# Fitting a nanobody to a NIL domain-containing protein

How does a binder grip a surface where charged and oily side chains lie side by side? Covering the oily ones is favorable, but stripping water from their charged neighbors is costly. That was the problem posed by a patch of helix and strand on our target, a NIL domain-containing protein from Zeaxanthinibacter.

Here was the target: MKVLAHVKDFSSISDKMKIQRNLSKIMNVRILDSDLHTQALTILCGNEFALEQAIRELDRIGLPATFQVLNGQKRSSERSPQPVI

And here was the starting nanobody: QVQLQESGGGLVQPGGSLRLSCAASGLPFSLLIMGWFRQAPGKEREFVAMILPGGSTTDYADSVKGRFTISRDNGKNTVYLQMDSLKPEDTAVYYCAASTIYTPRQRRPESYDSWGQGTQVTVSS

The predicted pose of the binder on its target:
């Protein structure tokens, strides 16, 4: 599952390195992108347990985040097309 | 938004059991983190139980662990709270809660953006 994380205290290159170092140790978690200016991470999690471990680890290192699963819905586009603005 | 409707509350004797249900609509249920909270008169709303969308990850308040079981049926868009060995201290209005956002503080009411109107549970002799 692809997950968007907002890390409210993500404010430095040091934070970026800390996130990369600590999340890379978690099984079934891969960082796809990190952006200091938007305070965002894009993470690939293999399952819900991996997501929970990523949440806990970011909290443990002082960089707590909120997470939303992306592309987890079935094809709702079989209804009307929906504007994205 | 997500709409939530609780049912199954009532009056029960100490040691008895109740099963609460909460039906959800408005968003795909398979995306919802579901929680149960309760509020006794004169007290703050407190965490009871939570279940992640996959259904295999749960969390319980210490005061209910071993007595209450949260479960979900994604085919019926419903979350359940099985309450066994009920005590007078369990008397409260029980609220169903939902969110699409995972937080490190999933026991906090602020982590949930959708709420039911509540169902009364009374445990009394």
């Amino acid at each position: 599952m692809k997950v968007l994380a907002h890390v409210k205290d993500f404010s430095s290159i040091s934070d970026k390195m800390k996130i990369q170092r600590n999340l890379s140790k978690i099984m079934n978690v891969r960082i796809l992108d990190s952006d200091l200016h938007t305070q965002a991470l894009t993470i690939l999690c293999g399952n819900e347990f991996a997501l929970e471990q990523a949440i806990r680890e970011l909290d443990r290192i002082g960089l707590p985040a909120t997470f939303q699963v992306l592309n987890g819905q079935k094809r709702s586009s079989e209804r009307s097309p929906q504007p994205v603005i | 938004q997500v709409q939530l409707q609780e049912s199954g509350g009532g009056l029960v004797q100490p040691g008895g059991s109740l099963r609460l249900s909460c039906a959800a609509s408005g968003l795909p249920f398979s995306l919802l983190i579901m929680g149960w909270f309760r509020q006794a008169p004169g007290k703050e709303r407190e965490f009871v139980a939570m279940i992640l969308p996959g259904g295999s990850t749960t969390d319980y308040a210490d005061s209910v662990k071993g007595r209450f079981t949260i479960s979900r049926d994604n085919g019926k868009n419903t979350v359940y709270l099985q309450m066994d060995s009920l005590k007078p201290e369990d008397t409260a209005v029980y609220y169903c809660a939902a969110s699409t956002i995972y937080t490190p503080r999933q026991r906090r009411p602020e982590s949930y953006d959708s709420w039911g109107q509540g169902t009364q549970v009374t445990v009394s002799s």

Every structure and change in binding you will meet was computed, and none was measured at the bench. Substitutions were always made in the running best, initially this nanobody, which had no reliable pose on the target.

## 1. P28S, T57S and P104H

The first design changed each binding loop: P28S in CDR1, T57S in CDR2 and P104H in CDR3. Next to the running best, it was predicted to bind worse. Neither had a dependable pose, so contacts offered no explanation.

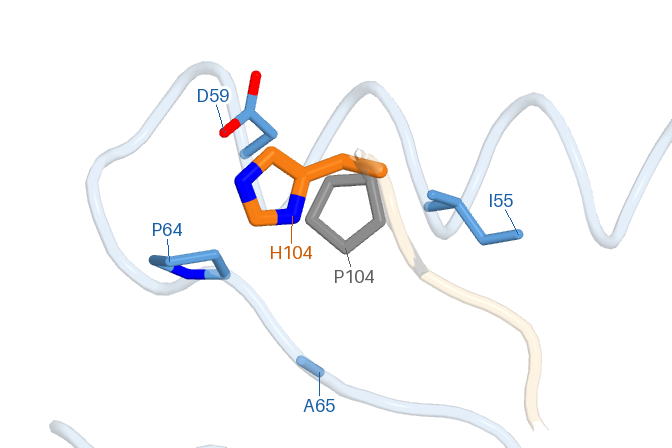
P104H with target I55, D59, P64 and A65, showing the old side chain in gray, the new in orange and target residues in blue. Throughout, dashed lines are the polar contacts of just the one model drawn; the text goes by what most predictions agree on, which may be fewer bonds.

## 2. T57E

T57E put a negative charge into CDR2. The prediction flagged a possible affinity loss. The pose remained unsettled and the cause unclear, and the starting nanobody stayed.

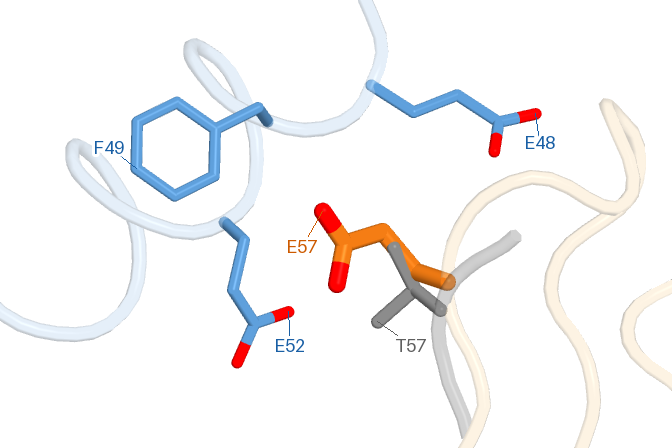
T57E with target E48, F49 and E52.

## 3. S56I

Next door, S56I traded a small polar side chain for a branched, oily one. It shifted predicted binding very favorably and was carried forward. A credible pose appeared, with the backbone of I56 hydrogen-bonded to target E52. Serine has that backbone too, so isoleucine may have helped by shaping the loop or adding nonpolar surface.

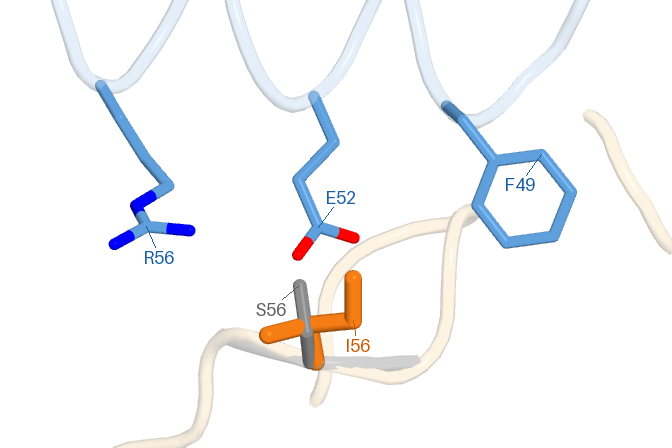
S56I with target F49, E52 and R56, the old binder laid onto the new pose.

## 4. I56R and Y102W

I56R replaced that isoleucine, while Y102W enlarged a CDR3 residue that lay against target I55 and F67 and bonded to F67 backbone to backbone. The variant was predicted to bind far worse. It lost its defined pose, and either substitution could have been responsible.

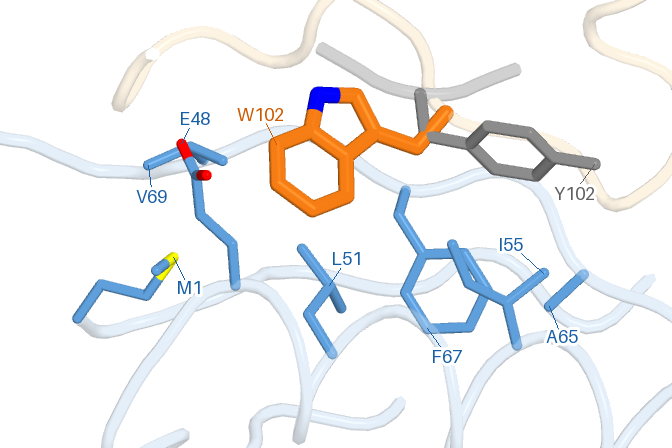
Y102W with target M1, E48, L51, I55, A65, F67 and V69.

## 5. T57W

T57W replaced a threonine that touched and hydrogen-bonded to target E52 and R56. The computed result pointed to an affinity loss. The binder moved: W57 met target F49 and E52, and the CDR2 backbone bonded to target E48. Accommodating the ring may have pulled the loop along the helix.

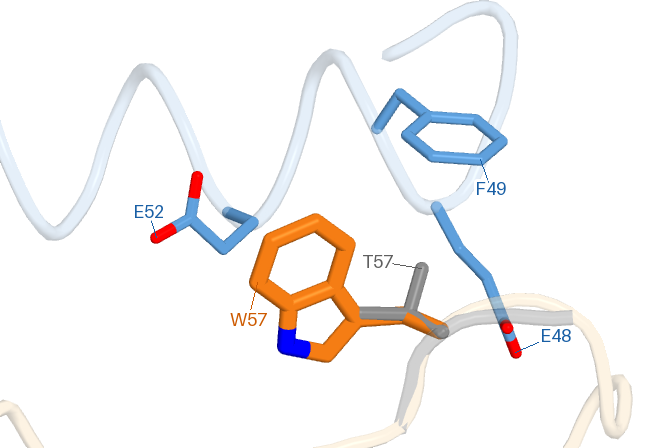
T57W with target E48, F49 and E52, the old binder laid onto the new pose.

## 6. T57W and T100S

T57W returned alongside T100S, at a CDR3 position that grazed target F67, Q68 and V69. The pair shifted predicted binding favorably, giving a new running best.

This time W57 kept the backbone bond to target E52 and leaned on target R56. Only T100S separated this design from the previous one, yet serine made the same faint contacts as threonine. Perhaps it acted indirectly, letting the loops settle around the tryptophan.

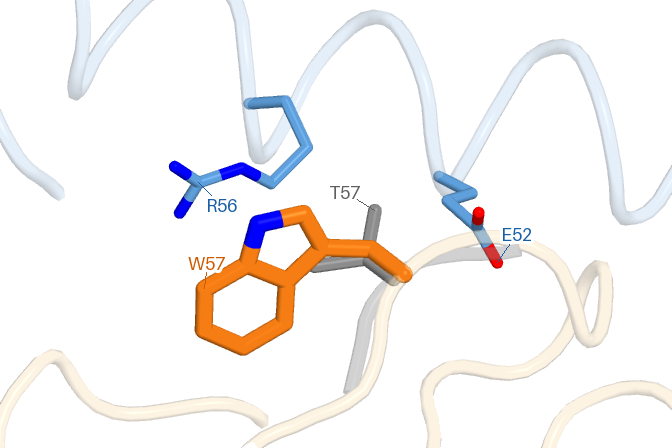
T57W with target E52 and R56.

## 7. P53I and S111A

P53I replaced a CDR2 proline that brushed target E48, L51 and E52, while S111A changed a CDR3 residue with no lasting contact. The design was predicted to bind far worse. I53 reached target V69 and made a backbone bond to target E48, but binder L31 lost both, along with target M1. That trade may have been costly, though neither substitution was isolated.

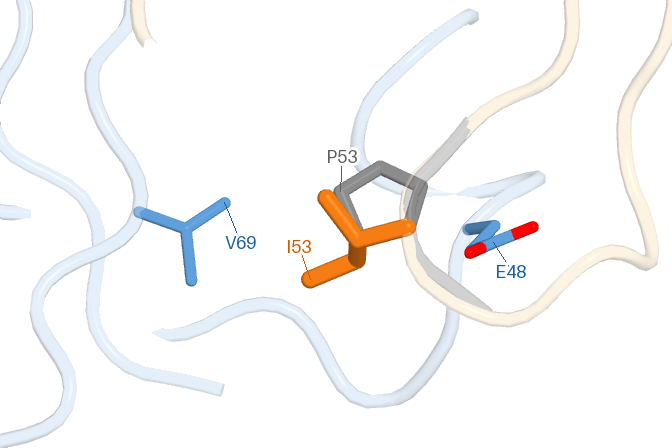
P53I with target E48 and V69, the old binder laid onto the new pose.

## 8. S30D, P53I and Q106R

Now P53I came with S30D, where CDR1 skimmed target E48, and Q106R, at a CDR3 position without a steady partner. The prediction signaled an affinity gain, and all three were kept.

In a shifted pose, I53 rested on target E48 and L51, binder L32 reached target L51 and F67, and R106 formed a salt bridge with target D59. Oddly, D30 sat near the like-charged target E48. The new packing and ion pair plausibly outweighed any repulsion.

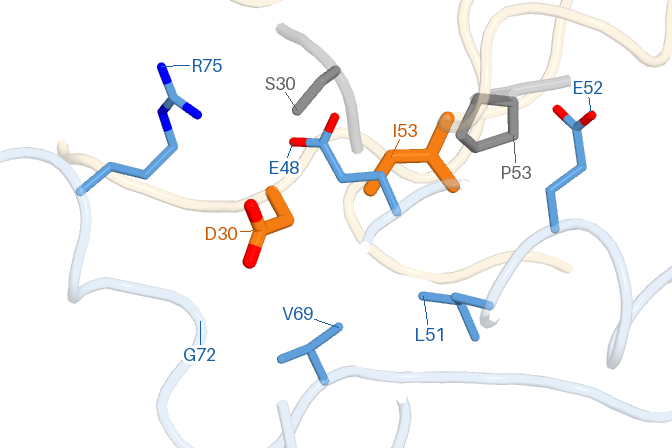
P53I and S30D with target E48, L51, E52, V69, G72 and R75.

## 9. L52Y

L52Y enlarged a CDR2 leucine nestled against target E52 and I55. Predicted binding shifted very unfavorably, and no trustworthy pose remained. The rigid ring was probably too big for that space.

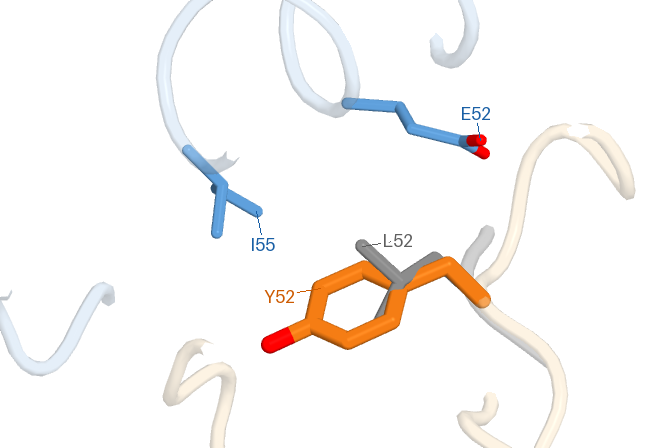
L52Y with target E52 and I55.

## 10. D30N

D30N removed the charge beside target E48 while keeping nearly the same shape. Next to the running best, it was expected to bind worse. N30 did hydrogen-bond to target E48, but the binder moved and its L32 left target L51 and F67. One polar bond apparently did not repay the lost packing.

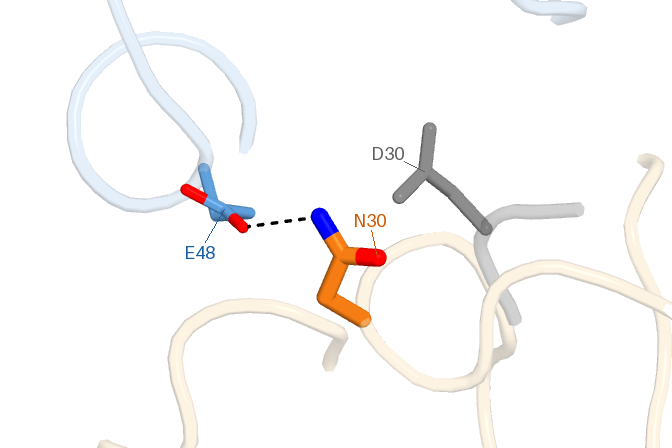
D30N with target E48, the old binder laid onto the new pose.

## 11. I53P

I53P restored proline where isoleucine covered target E48 and L51. The prediction flagged a large affinity loss, and the pose became uncertain. Isoleucine therefore mattered in this background, perhaps through its packing or its freer backbone.

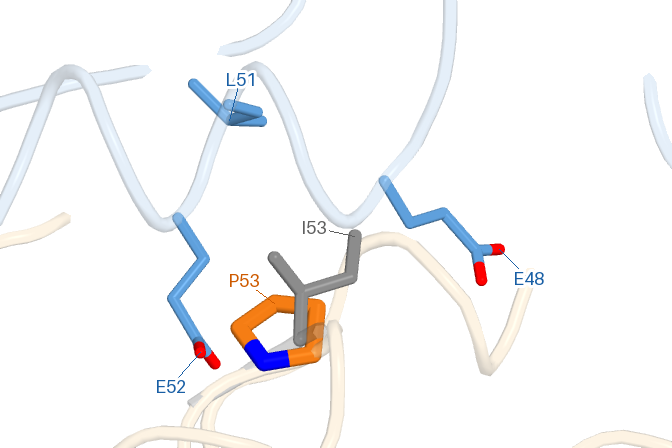
I53P with target E48, L51 and E52, the variant laid onto the earlier pose.

## 12. W57I

W57I replaced a ring that by now spanned target E52, I55, R56 and D59. Modelled binding fell sharply. I57 settled on target E48, F49 and E52, its backbone bond switching from E52 to E48. The smaller side chain seemingly could not hold the loop in place.

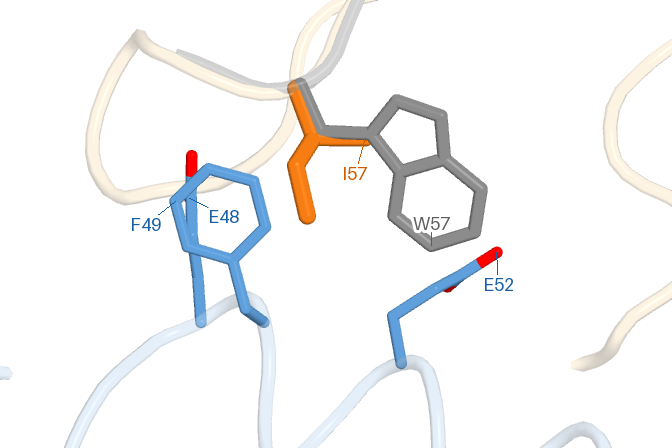
W57I with target E48, F49 and E52, the old binder laid onto the new pose.

## 13. Y102W

Y102W, now alone, replaced the tyrosine lying on target I55 and F67. It was predicted to bind far worse than the running best. W102 kept those contacts and the backbone bond, but binder L32 lost target L51 and binder R106 lost its salt bridge. The larger ring may have strained the surrounding interface.

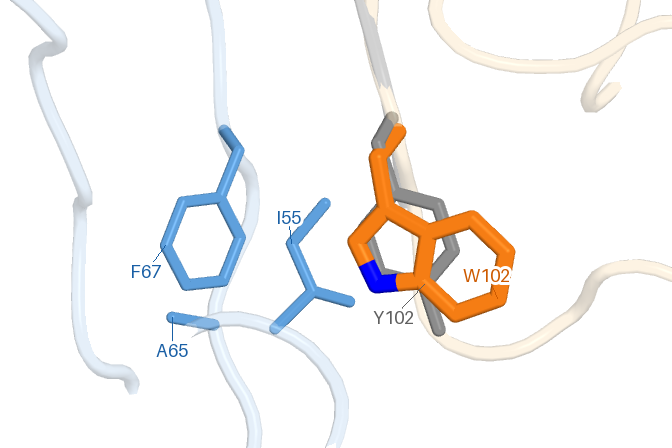
Y102W with target I55, A65 and F67.

## 14. P28T, I53Y and W57T

P28T changed a proline resting on target R75, while I53Y and W57T changed two residues gripping the target helix. The computation indicated a large affinity loss. With no reliable pose, the blame could not be divided.

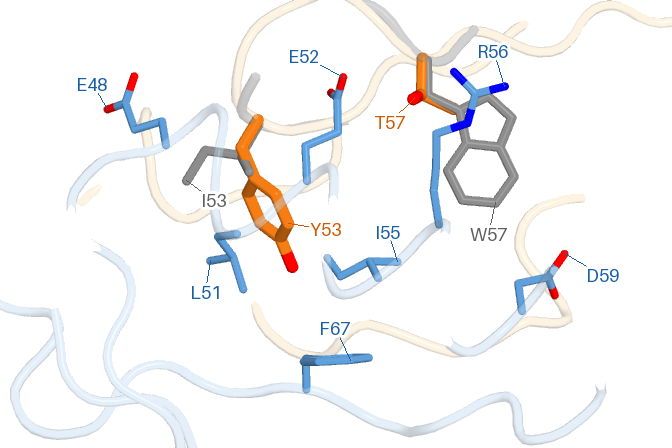
W57T and I53Y with target E48, L51, E52, I55, R56, D59 and F67, the variant laid onto the earlier pose.

## 15. I53N, T103H and P104Y

I53N made a helix contact polar. In CDR3, T103H altered a glancing contact with target T66, and P104Y replaced a proline seated on target P64 and A65. Together they shifted predicted binding very unfavorably, leaving no clear pose. Lost nonpolar surface or added bulk might have been responsible.

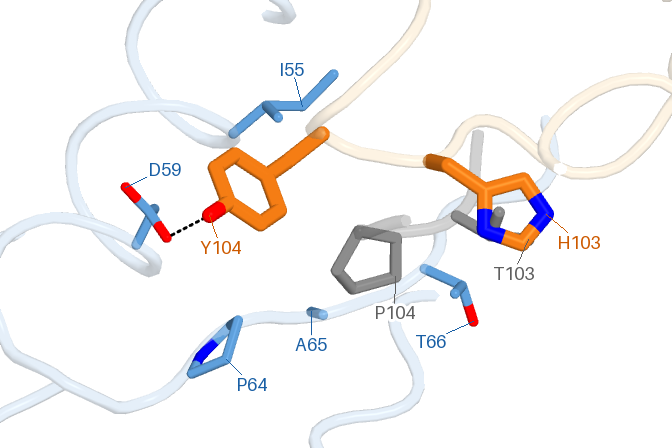
P104Y and T103H with target I55, D59, P64, A65 and T66.

## 16. D30S

D30S returned the aspartate near target E48 to serine. The variant was predicted to bind worse. S30 only grazed target E48, and binder L32 again left target L51 and F67. Both neutral replacements thus moved the pose, suggesting that the charge helped steer the binder toward better packing.

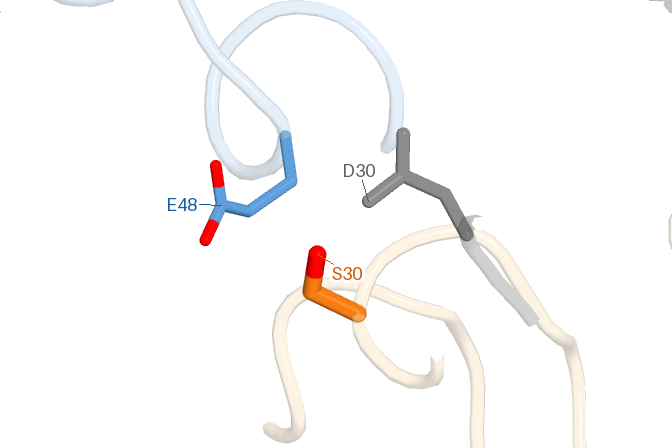
D30S with target E48, the old binder laid onto the new pose.

## 17. P28T, W57R and I101T

P28T and W57R changed the contacts with target R75 and the helix, while I101T altered a CDR3 residue skimming target T66, F67 and Q68. The prediction flagged a large affinity loss. R57 gained a salt bridge to target D59 but packed only against target E52, and T28 had no stable contact in the shifted pose. Lost packing was a plausible cause, though no substitution was isolated.

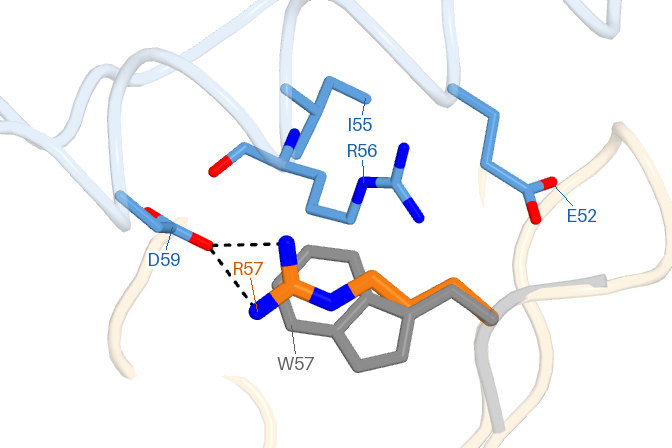
W57R with target E52, I55, R56 and D59.

## What this target wanted

The overall best was design 8, carrying S30D, P53I, S56I, T57W, T100S and Q106R. It had a confidently modelled interface and was predicted to bind far better than the start.

Here was its sequence: QVQLQESGGGLVQPGGSLRLSCAASGLPFDLLIMGWFRQAPGKEREFVAMILIGGIWTDYADSVKGRFTISRDNGKNTVYLQMDSLKPEDTAVYYCAASSIYTPRRRRPESYDSWGQGTQVTVSS

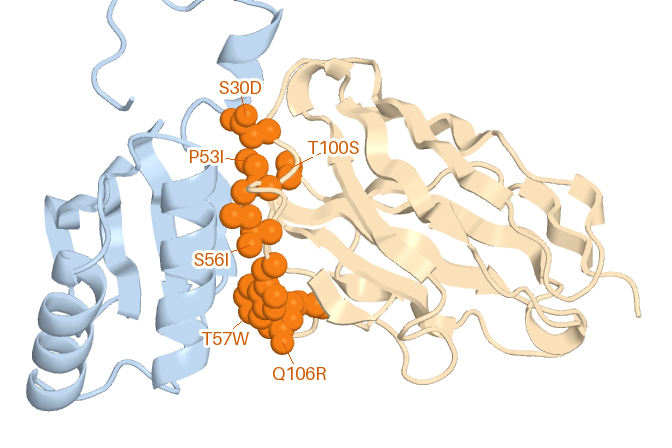
The final complex, with the target pale blue, the binder pale orange and side chains changed from the start as orange spheres.

So what did the predictions favor? Along the target helix, they favored a nonpolar CDR2, with leucine at 52, isoleucines at 53 and 56, and tryptophan at 57 when serine occupied 100, while the loop's backbone hydrogen-bonded to target E52. At the target strand, they preferred binder Y102 to tryptophan. Binder P28, L32, P104 and R106 completed the main contacts, though none was tested alone.

The predictions disfavored extra bulk at binder positions 52 and 102, giving up I53 or W57 once established, and neutralizing D30. A new hydrogen bond or salt bridge was not enough in the designs that lost their surrounding packing.